Client: Here is my target, an acyl carrier protein from Chloroflexota: METIEKLQKILQDVFDDETLVIDEHTSAEDIAEWDSFSHIHLCAAVEKEFGIRMTTEQAIRVKSIQDFLRIIEENHSGTL

And here is the starting nanobody: DVQLVESGGGLVQPGGSLRLSCAASGRTISDYSTGWFRQAPGKEREFVVAISRSGKTFDAVSLEGRFTISRDNAKNTVYLQINSLRPEDTAVYYCASLRRAGLGGSGFESDLFYWGQGTLVTVSS

This is the structural model for those sequences.
Amino acid sequence: METIEKLQKILQDVFDDETLVIDEHTSAEDIAEWDSFSHIHLCAAVEKEFGIRMTTEQAIRVKSIQDFLRIIEENHSGTL
Amino acid sequence: DVQLVESGGGLVQPGGSLRLSCAASGRTISDYSTGWFRQAPGKEREFVVAISRSGKTFDAVSLEGRFTISRDNAKNTVYLQINSLRPEDTAVYYCASLRRAGLGGSGFESDLFYWGQGTLVTVSS
């Protein structure tokens, strides 16, 4: 399963919306329920799914799906 | 003006339970996401749990589901139920309500929220 497909499932679950479709340009401004609180939960769900850790600074800077994709790719390149 | 007043803190024994309250005035609390943070001595303030306008809840994964948020719209109050208390749960617990909808600038900056004054929970060691 491609990384963005996994992210779509995570967002659908976090925001309780199975009709939600994303692309790399999807941002917090596109999703009304994506606020500062749900952001915390979303980041934790991404960490769990991909087996990564995000610093507070990284979590603060994530505003869009491509931001998540970049962090995930960086961690996979350095994993193990 | 929006005011949040936490209550229910105190001294508890390990393994015990406690319910904190956050009474809101100056807004209808169900129209805004509201949550709980805590700050232990010498540590940064950390997220505990939140409830959205629609009632969906979000918790910090590291807390293993021991913290449950609920909301009573008739009383304009949000609650935090803390179960299986441990000494490391000793902290000042703060209620926070978003000033506006959406994801703000840095996500966790204090100016994105209205804050209560905090209520101290001490778990005996």

How does it sit?

Consultant: All structures and binding changes here come from calculation, not measurement. Numbering runs sequentially along each chain, without an antibody scheme. The target's Phe37 lies against binder Ser33, Phe37, Phe47, Ala50, Leu98 and Phe113. Binder Ser33 also hydrogen-bonds to target Asp35. CDR2 reaches target Asp13 and His41, while the CDR3 backbone bonds to target Trp34, Ser36 and Lys63.

Client: What does p.Thr34Met do?

Consultant: Predicted binding is essentially unchanged, so we keep the starting design. This CDR1 threonine only grazes target Phe37, and the variant has no reliable pose to show what methionine does.

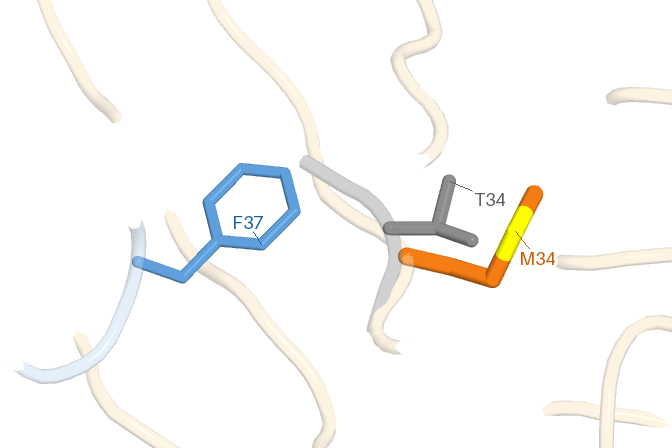
p.Thr34Met near target Phe37, with the old side chain gray, the new one orange and target residues blue. Each close-up shows one of several predicted models, with close polar atoms joined by dashes; the discussion ignores those that don't recur across predictions.

Client: And p.Gly107Glu/p.Glu109Ile in CDR3?

Consultant: It ranks higher and becomes the best design so far. Position 107 gives up a backbone hydrogen bond to target Ser36, and the new side chains merely brush target Ile60 and Ile40. Elsewhere, binder Ser54 bonds to target Glu33, and binder Leu98 and Phe113 meet Ser36. The benefit may be indirect.

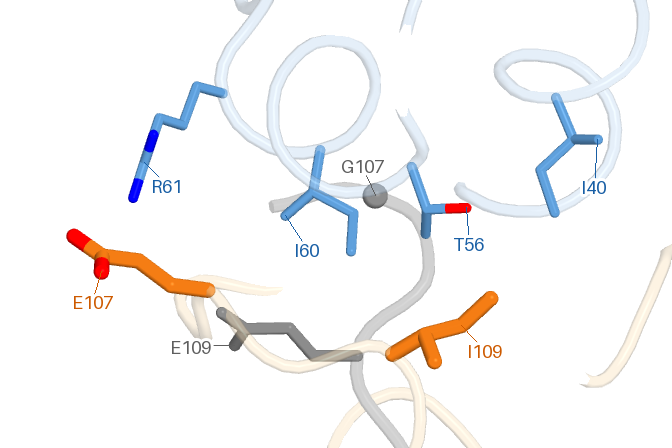
p.Gly107Glu/p.Glu109Ile with target Ile40, Thr56, Ile60 and Arg61, the old binder overlaid on the new pose.

Client: What about p.Ser33Phe/p.Gly102Phe/p.Glu107Phe?

Consultant: The calculation strongly disfavors it and finds no dependable pose. Binder Ser33 bonds to target Asp35, which phenylalanine's side chain cannot do, and binder Gly102 skims target residues 34 to 36. Crowding is plausible, but no single ring can be blamed.

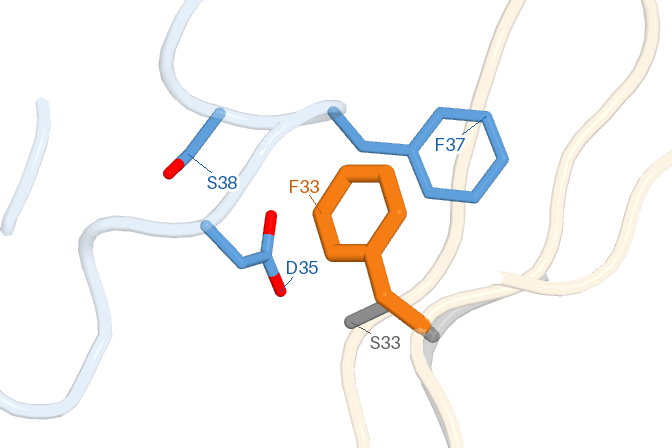
p.Ser33Phe overlaid on the earlier pose, with target Asp35, Phe37 and Ser38.

Client: How does p.Leu98Ala/p.Ala101Pro/p.Phe113Tyr fare?

Consultant: This CDR3 variant is predicted to boost binding greatly, and we carry all three replacements forward. Tyr113 keeps phenylalanine's contacts with target Ser36 and Phe37 and adds a hydrogen bond to the Ser36 backbone. Ala98 still touches that Phe37 with less bulk, while Pro101 grazes target Ala32 and Asp35 and may stiffen the loop. Their separate shares are unknown.

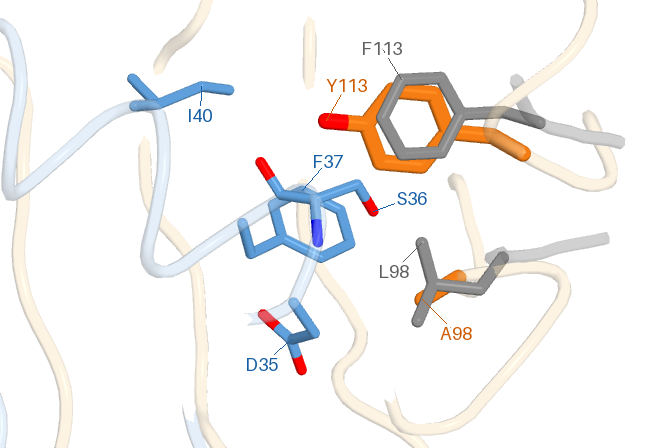
p.Leu98Ala/p.Phe113Tyr with target Asp35, Ser36, Phe37 and Ile40.

Client: And p.Thr34Met/p.Gly104Val?

Consultant: It ranks higher, so both stay. In CDR3, glycine's backbone bond to target Lys63 gives way to valine nestling against target Ala28, Trp34, Asp35 and His39, a largely nonpolar contact glycine cannot supply. Binder Arg100 also gains a salt bridge to target Glu29. Met34 hardly touches the target and was neutral alone in the starting design, which points to valine without proving it.

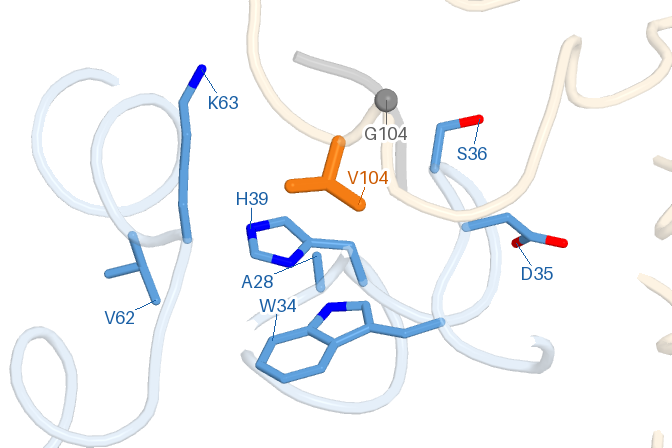
p.Gly104Val with target Ala28, Trp34, Asp35 and His39, the old binder overlaid on the new pose.

Client: What happens with p.Pro101Leu?

Consultant: It is predicted to diminish binding, so proline remains. Proline rests on target Ala32, whereas leucine finds no stable partner. The binder's Arg100 salt bridge and Gly102 backbone bond to target Trp34 also disappear, suggesting that proline's rigid ring positions its neighbors.

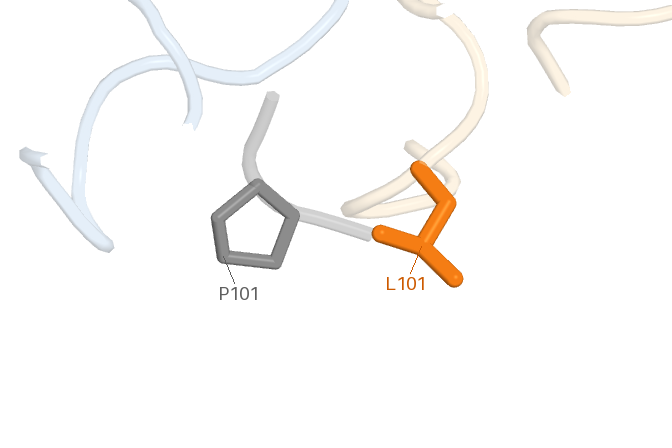
p.Pro101Leu, the old binder overlaid on the new pose, with no target residue close enough to draw.

Client: How about p.Lys56His/p.Ser97Gly/p.Ala98Phe?

Consultant: That ranks far lower. Histidine loses the CDR2 lysine's salt bridge and hydrogen bond to target Asp13, and Gly97 loses a faint touch on target Phe37. Phe98 reaches target Ser36, Phe37 and Ile40, but the binder shifts and its framework Phe37 and Phe47 leave the target's Phe37. Lost charge and added bulk could both contribute.

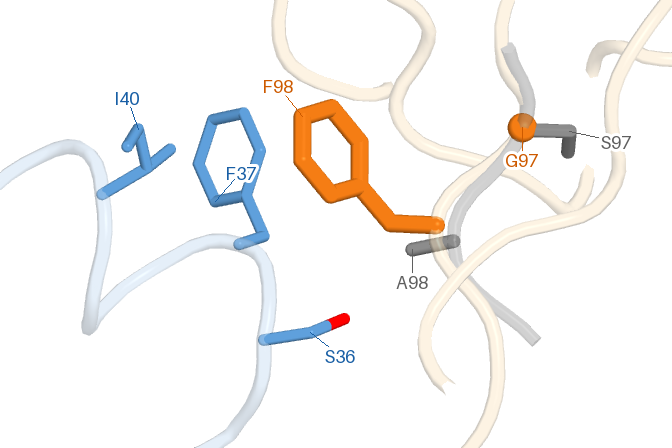
p.Ser97Gly/p.Ala98Phe with target Ser36, Phe37 and Ile40, the old binder overlaid on the new pose.

Client: And p.Phe58Trp/p.Gly105Leu?

Consultant: The pair is heavily disfavored by the calculation. In CDR2, tryptophan keeps contact with target Ile40 and His41 but loses Ala44. In CDR3, Leu105 leans on target Lys63, while the binder's Arg100 salt bridge and Pro101 contact vanish. Either larger side chain might disturb the fit.

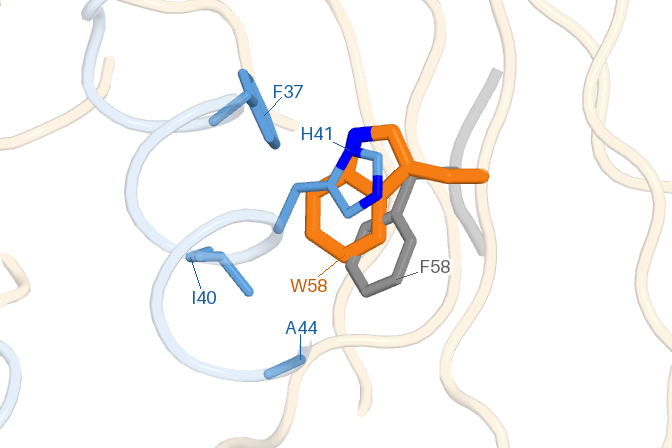
p.Phe58Trp with target Phe37, Ile40, His41 and Ala44.

Client: What does p.Ala98Lys give?

Consultant: A large predicted drop in binding, with no trustworthy pose. Alanine sits against target Asp35 and Phe37. Although that aspartate could attract lysine, the space is probably too tight for a long, charged side chain.

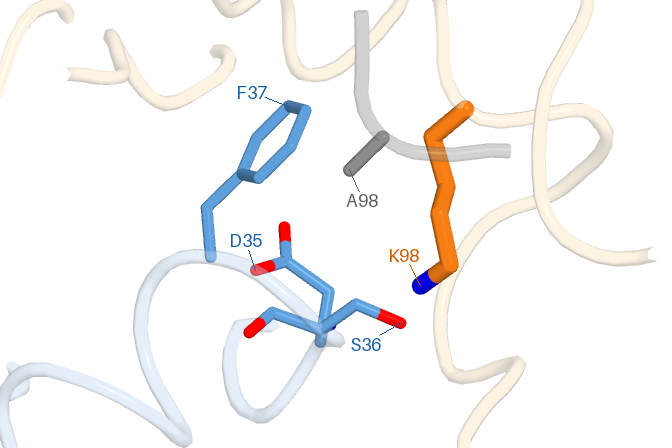
p.Ala98Lys with target Asp35, Ser36 and Phe37.

Client: And p.Tyr113Phe?

Consultant: It ranks lower, so we retain tyrosine. The ring still lies against target Ser36 and Phe37, but the hydrogen bonds to Ser36 go, as does binder Arg100's salt bridge. Since only a hydroxyl is removed, that group appears to help anchor CDR3.

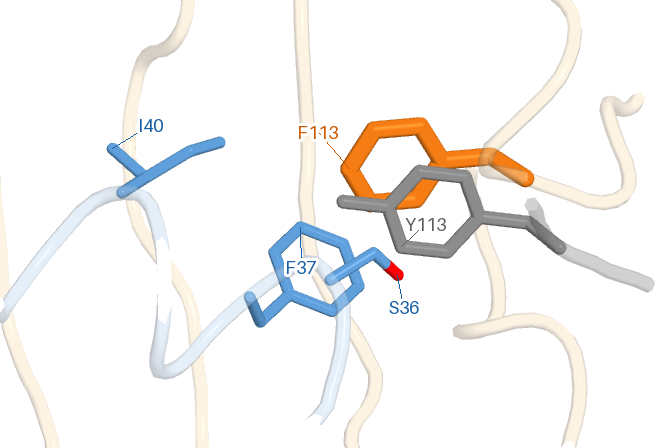
p.Tyr113Phe with target Ser36, Phe37 and Ile40.

Client: What about p.Ser33Tyr/p.Ala98Ile?

Consultant: It is predicted to diminish binding sharply, and its pose is uncertain. Both original side chains are small and touch target Asp35 and Phe37, so enlarging them may overfill that region.

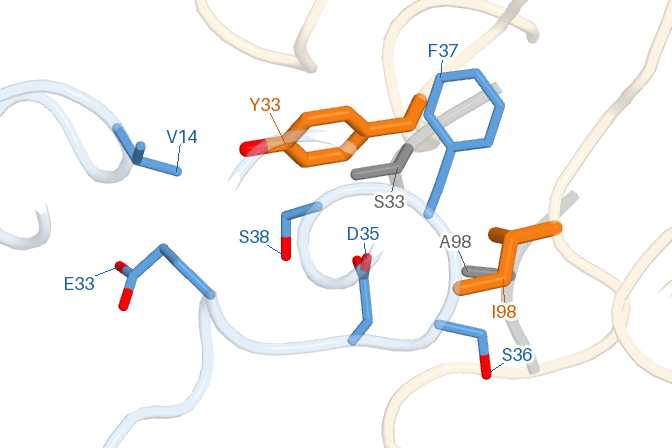
p.Ser33Tyr/p.Ala98Ile with target Asp35, Ser36, Phe37 and Ser38.

Client: How does p.Ser33Asp/p.Lys56Arg compare?

Consultant: It ranks far below the best design so far. Binder Asp33 puts a negative charge beside target Asp35, where serine offers a hydrogen bond. Arg56 bonds to the backbone of target Asp13 and Val14 but lacks lysine's salt bridge. Repulsion and the lost charge pair are both plausible causes.

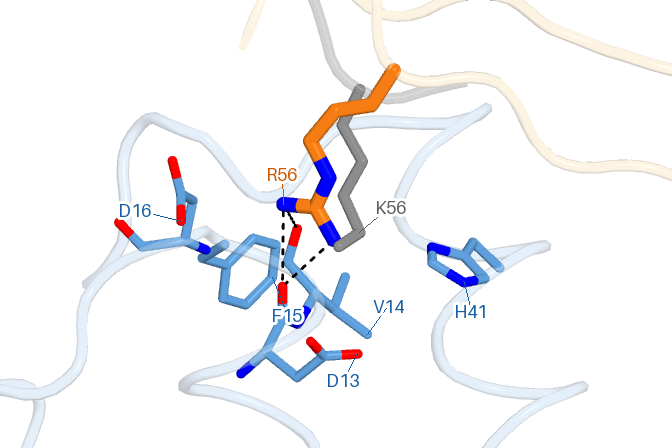
p.Lys56Arg with target Asp13, Val14, Asp16 and His41.

Client: And p.Ala50Tyr?

Consultant: The calculation favors it, making it the best design so far. Alanine at this CDR2 position touches only target Phe37. Tyrosine also reaches target Ser38 and His41 and hydrogen-bonds to that histidine. There seems to be room here for a ring with a polar tip.

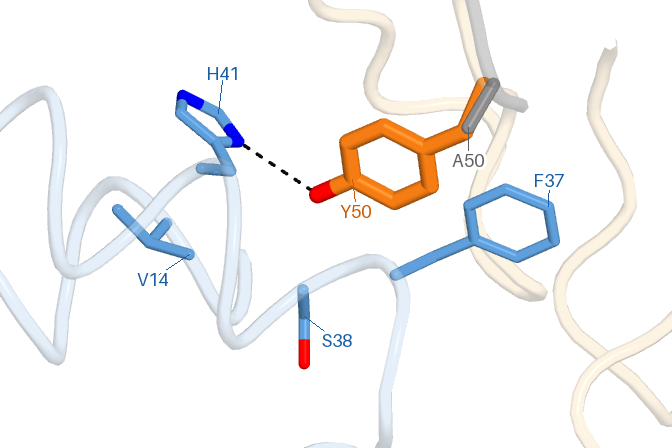
p.Ala50Tyr with target Val14, Phe37, Ser38 and His41.

Client: What does p.Phe58Thr/p.Ser106Val do?

Consultant: It ranks much lower. Thr58 keeps target His41 but loses Ala44, while Val106 in CDR3 settles against target Ile60. The pose moves, separating binder Phe47 from target Ile40 and binder Tyr50 from target Ser38. Phenylalanine may help seat the binder, though valine's effect cannot be separated out.

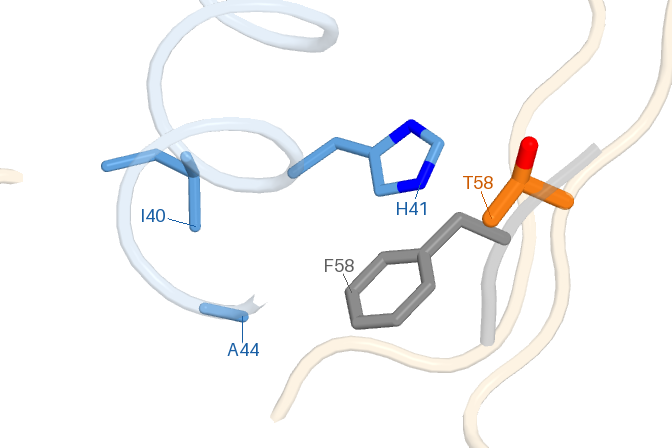
p.Phe58Thr with target Ile40, His41 and Ala44.

Client: And p.Tyr50His/p.Gly105Ser?

Consultant: This is strongly disfavored by the calculation. His50 preserves the hydrogen bond to target His41 but misses Ser38, and binder Lys56 loses its salt bridge. Ser105 only brushes target Lys63. Tyrosine's reach may matter, or CDR3 may need glycine's flexibility at 105.

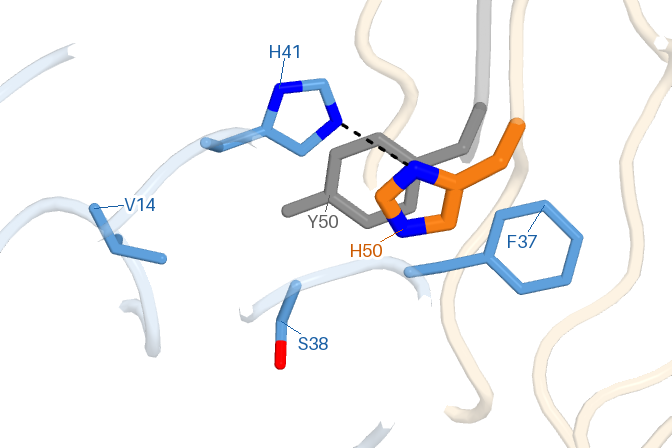
p.Tyr50His with target Val14, Phe37, Ser38 and His41.

Client: What about p.Ser33Glu/p.Ser52Asp?

Consultant: Predicted binding falls steeply, and no convincing pose emerges. Binder Ser33 bonds to target Asp35, and binder Ser52 in CDR2 lies near target Glu33. Making both acidic probably brings like charges together.

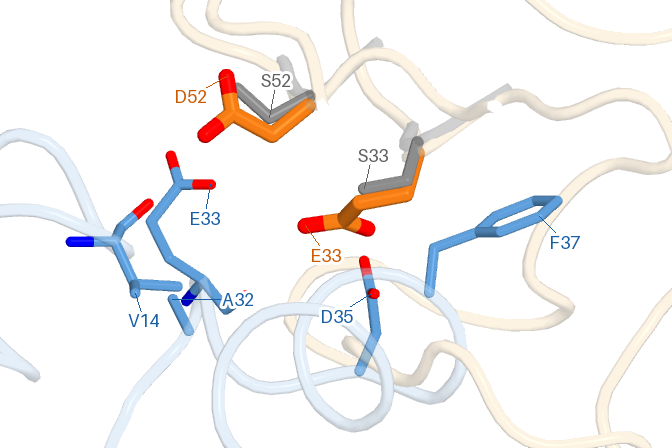
p.Ser33Glu/p.Ser52Asp overlaid on the earlier pose, with target Glu33, Asp35 and Phe37.

Client: Which design is best overall?

Consultant: The one carrying p.Thr34Met/p.Ala50Tyr/p.Leu98Ala/p.Ala101Pro/p.Gly104Val/p.Gly107Glu/p.Glu109Ile/p.Phe113Tyr. It ranks far above the start, and its interface is modelled with confidence.

Its sequence is: DVQLVESGGGLVQPGGSLRLSCAASGRTISDYSMGWFRQAPGKEREFVVYISRSGKTFDAVSLEGRFTISRDNAKNTVYLQINSLRPEDTAVYYCASARRPGLVGSEFISDLYYWGQGTLVTVSS

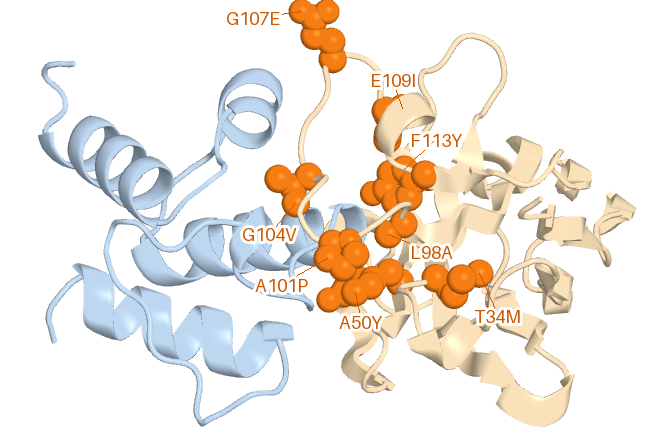
The final complex, target pale blue and binder pale orange, with side chains that differ from the start as orange spheres.

Client: So what does this target want from a binder?

Consultant: The predictions favor surrounding target Phe37 with the binder's aromatic Phe37, Phe47, Tyr50 and Tyr113, the tyrosines also hydrogen-bonding to target His41 and Ser36 respectively. In CDR3 they favor a small residue at 98, a rigid proline at 101 and a compact hydrophobic valine at 104. Around the edge, binder Arg53, Lys56 and Arg100 pair with target Glu33, Asp13 and Glu29.

They argue against lysine at binder position 98, leucine at 101 and losing the hydroxyl at 113. On less direct evidence, since those replacements came in combinations, keep binder Ser33, Lys56, Phe58 and Gly105, and avoid bulk at 33 and 98 or acids facing target Glu33 and Asp35.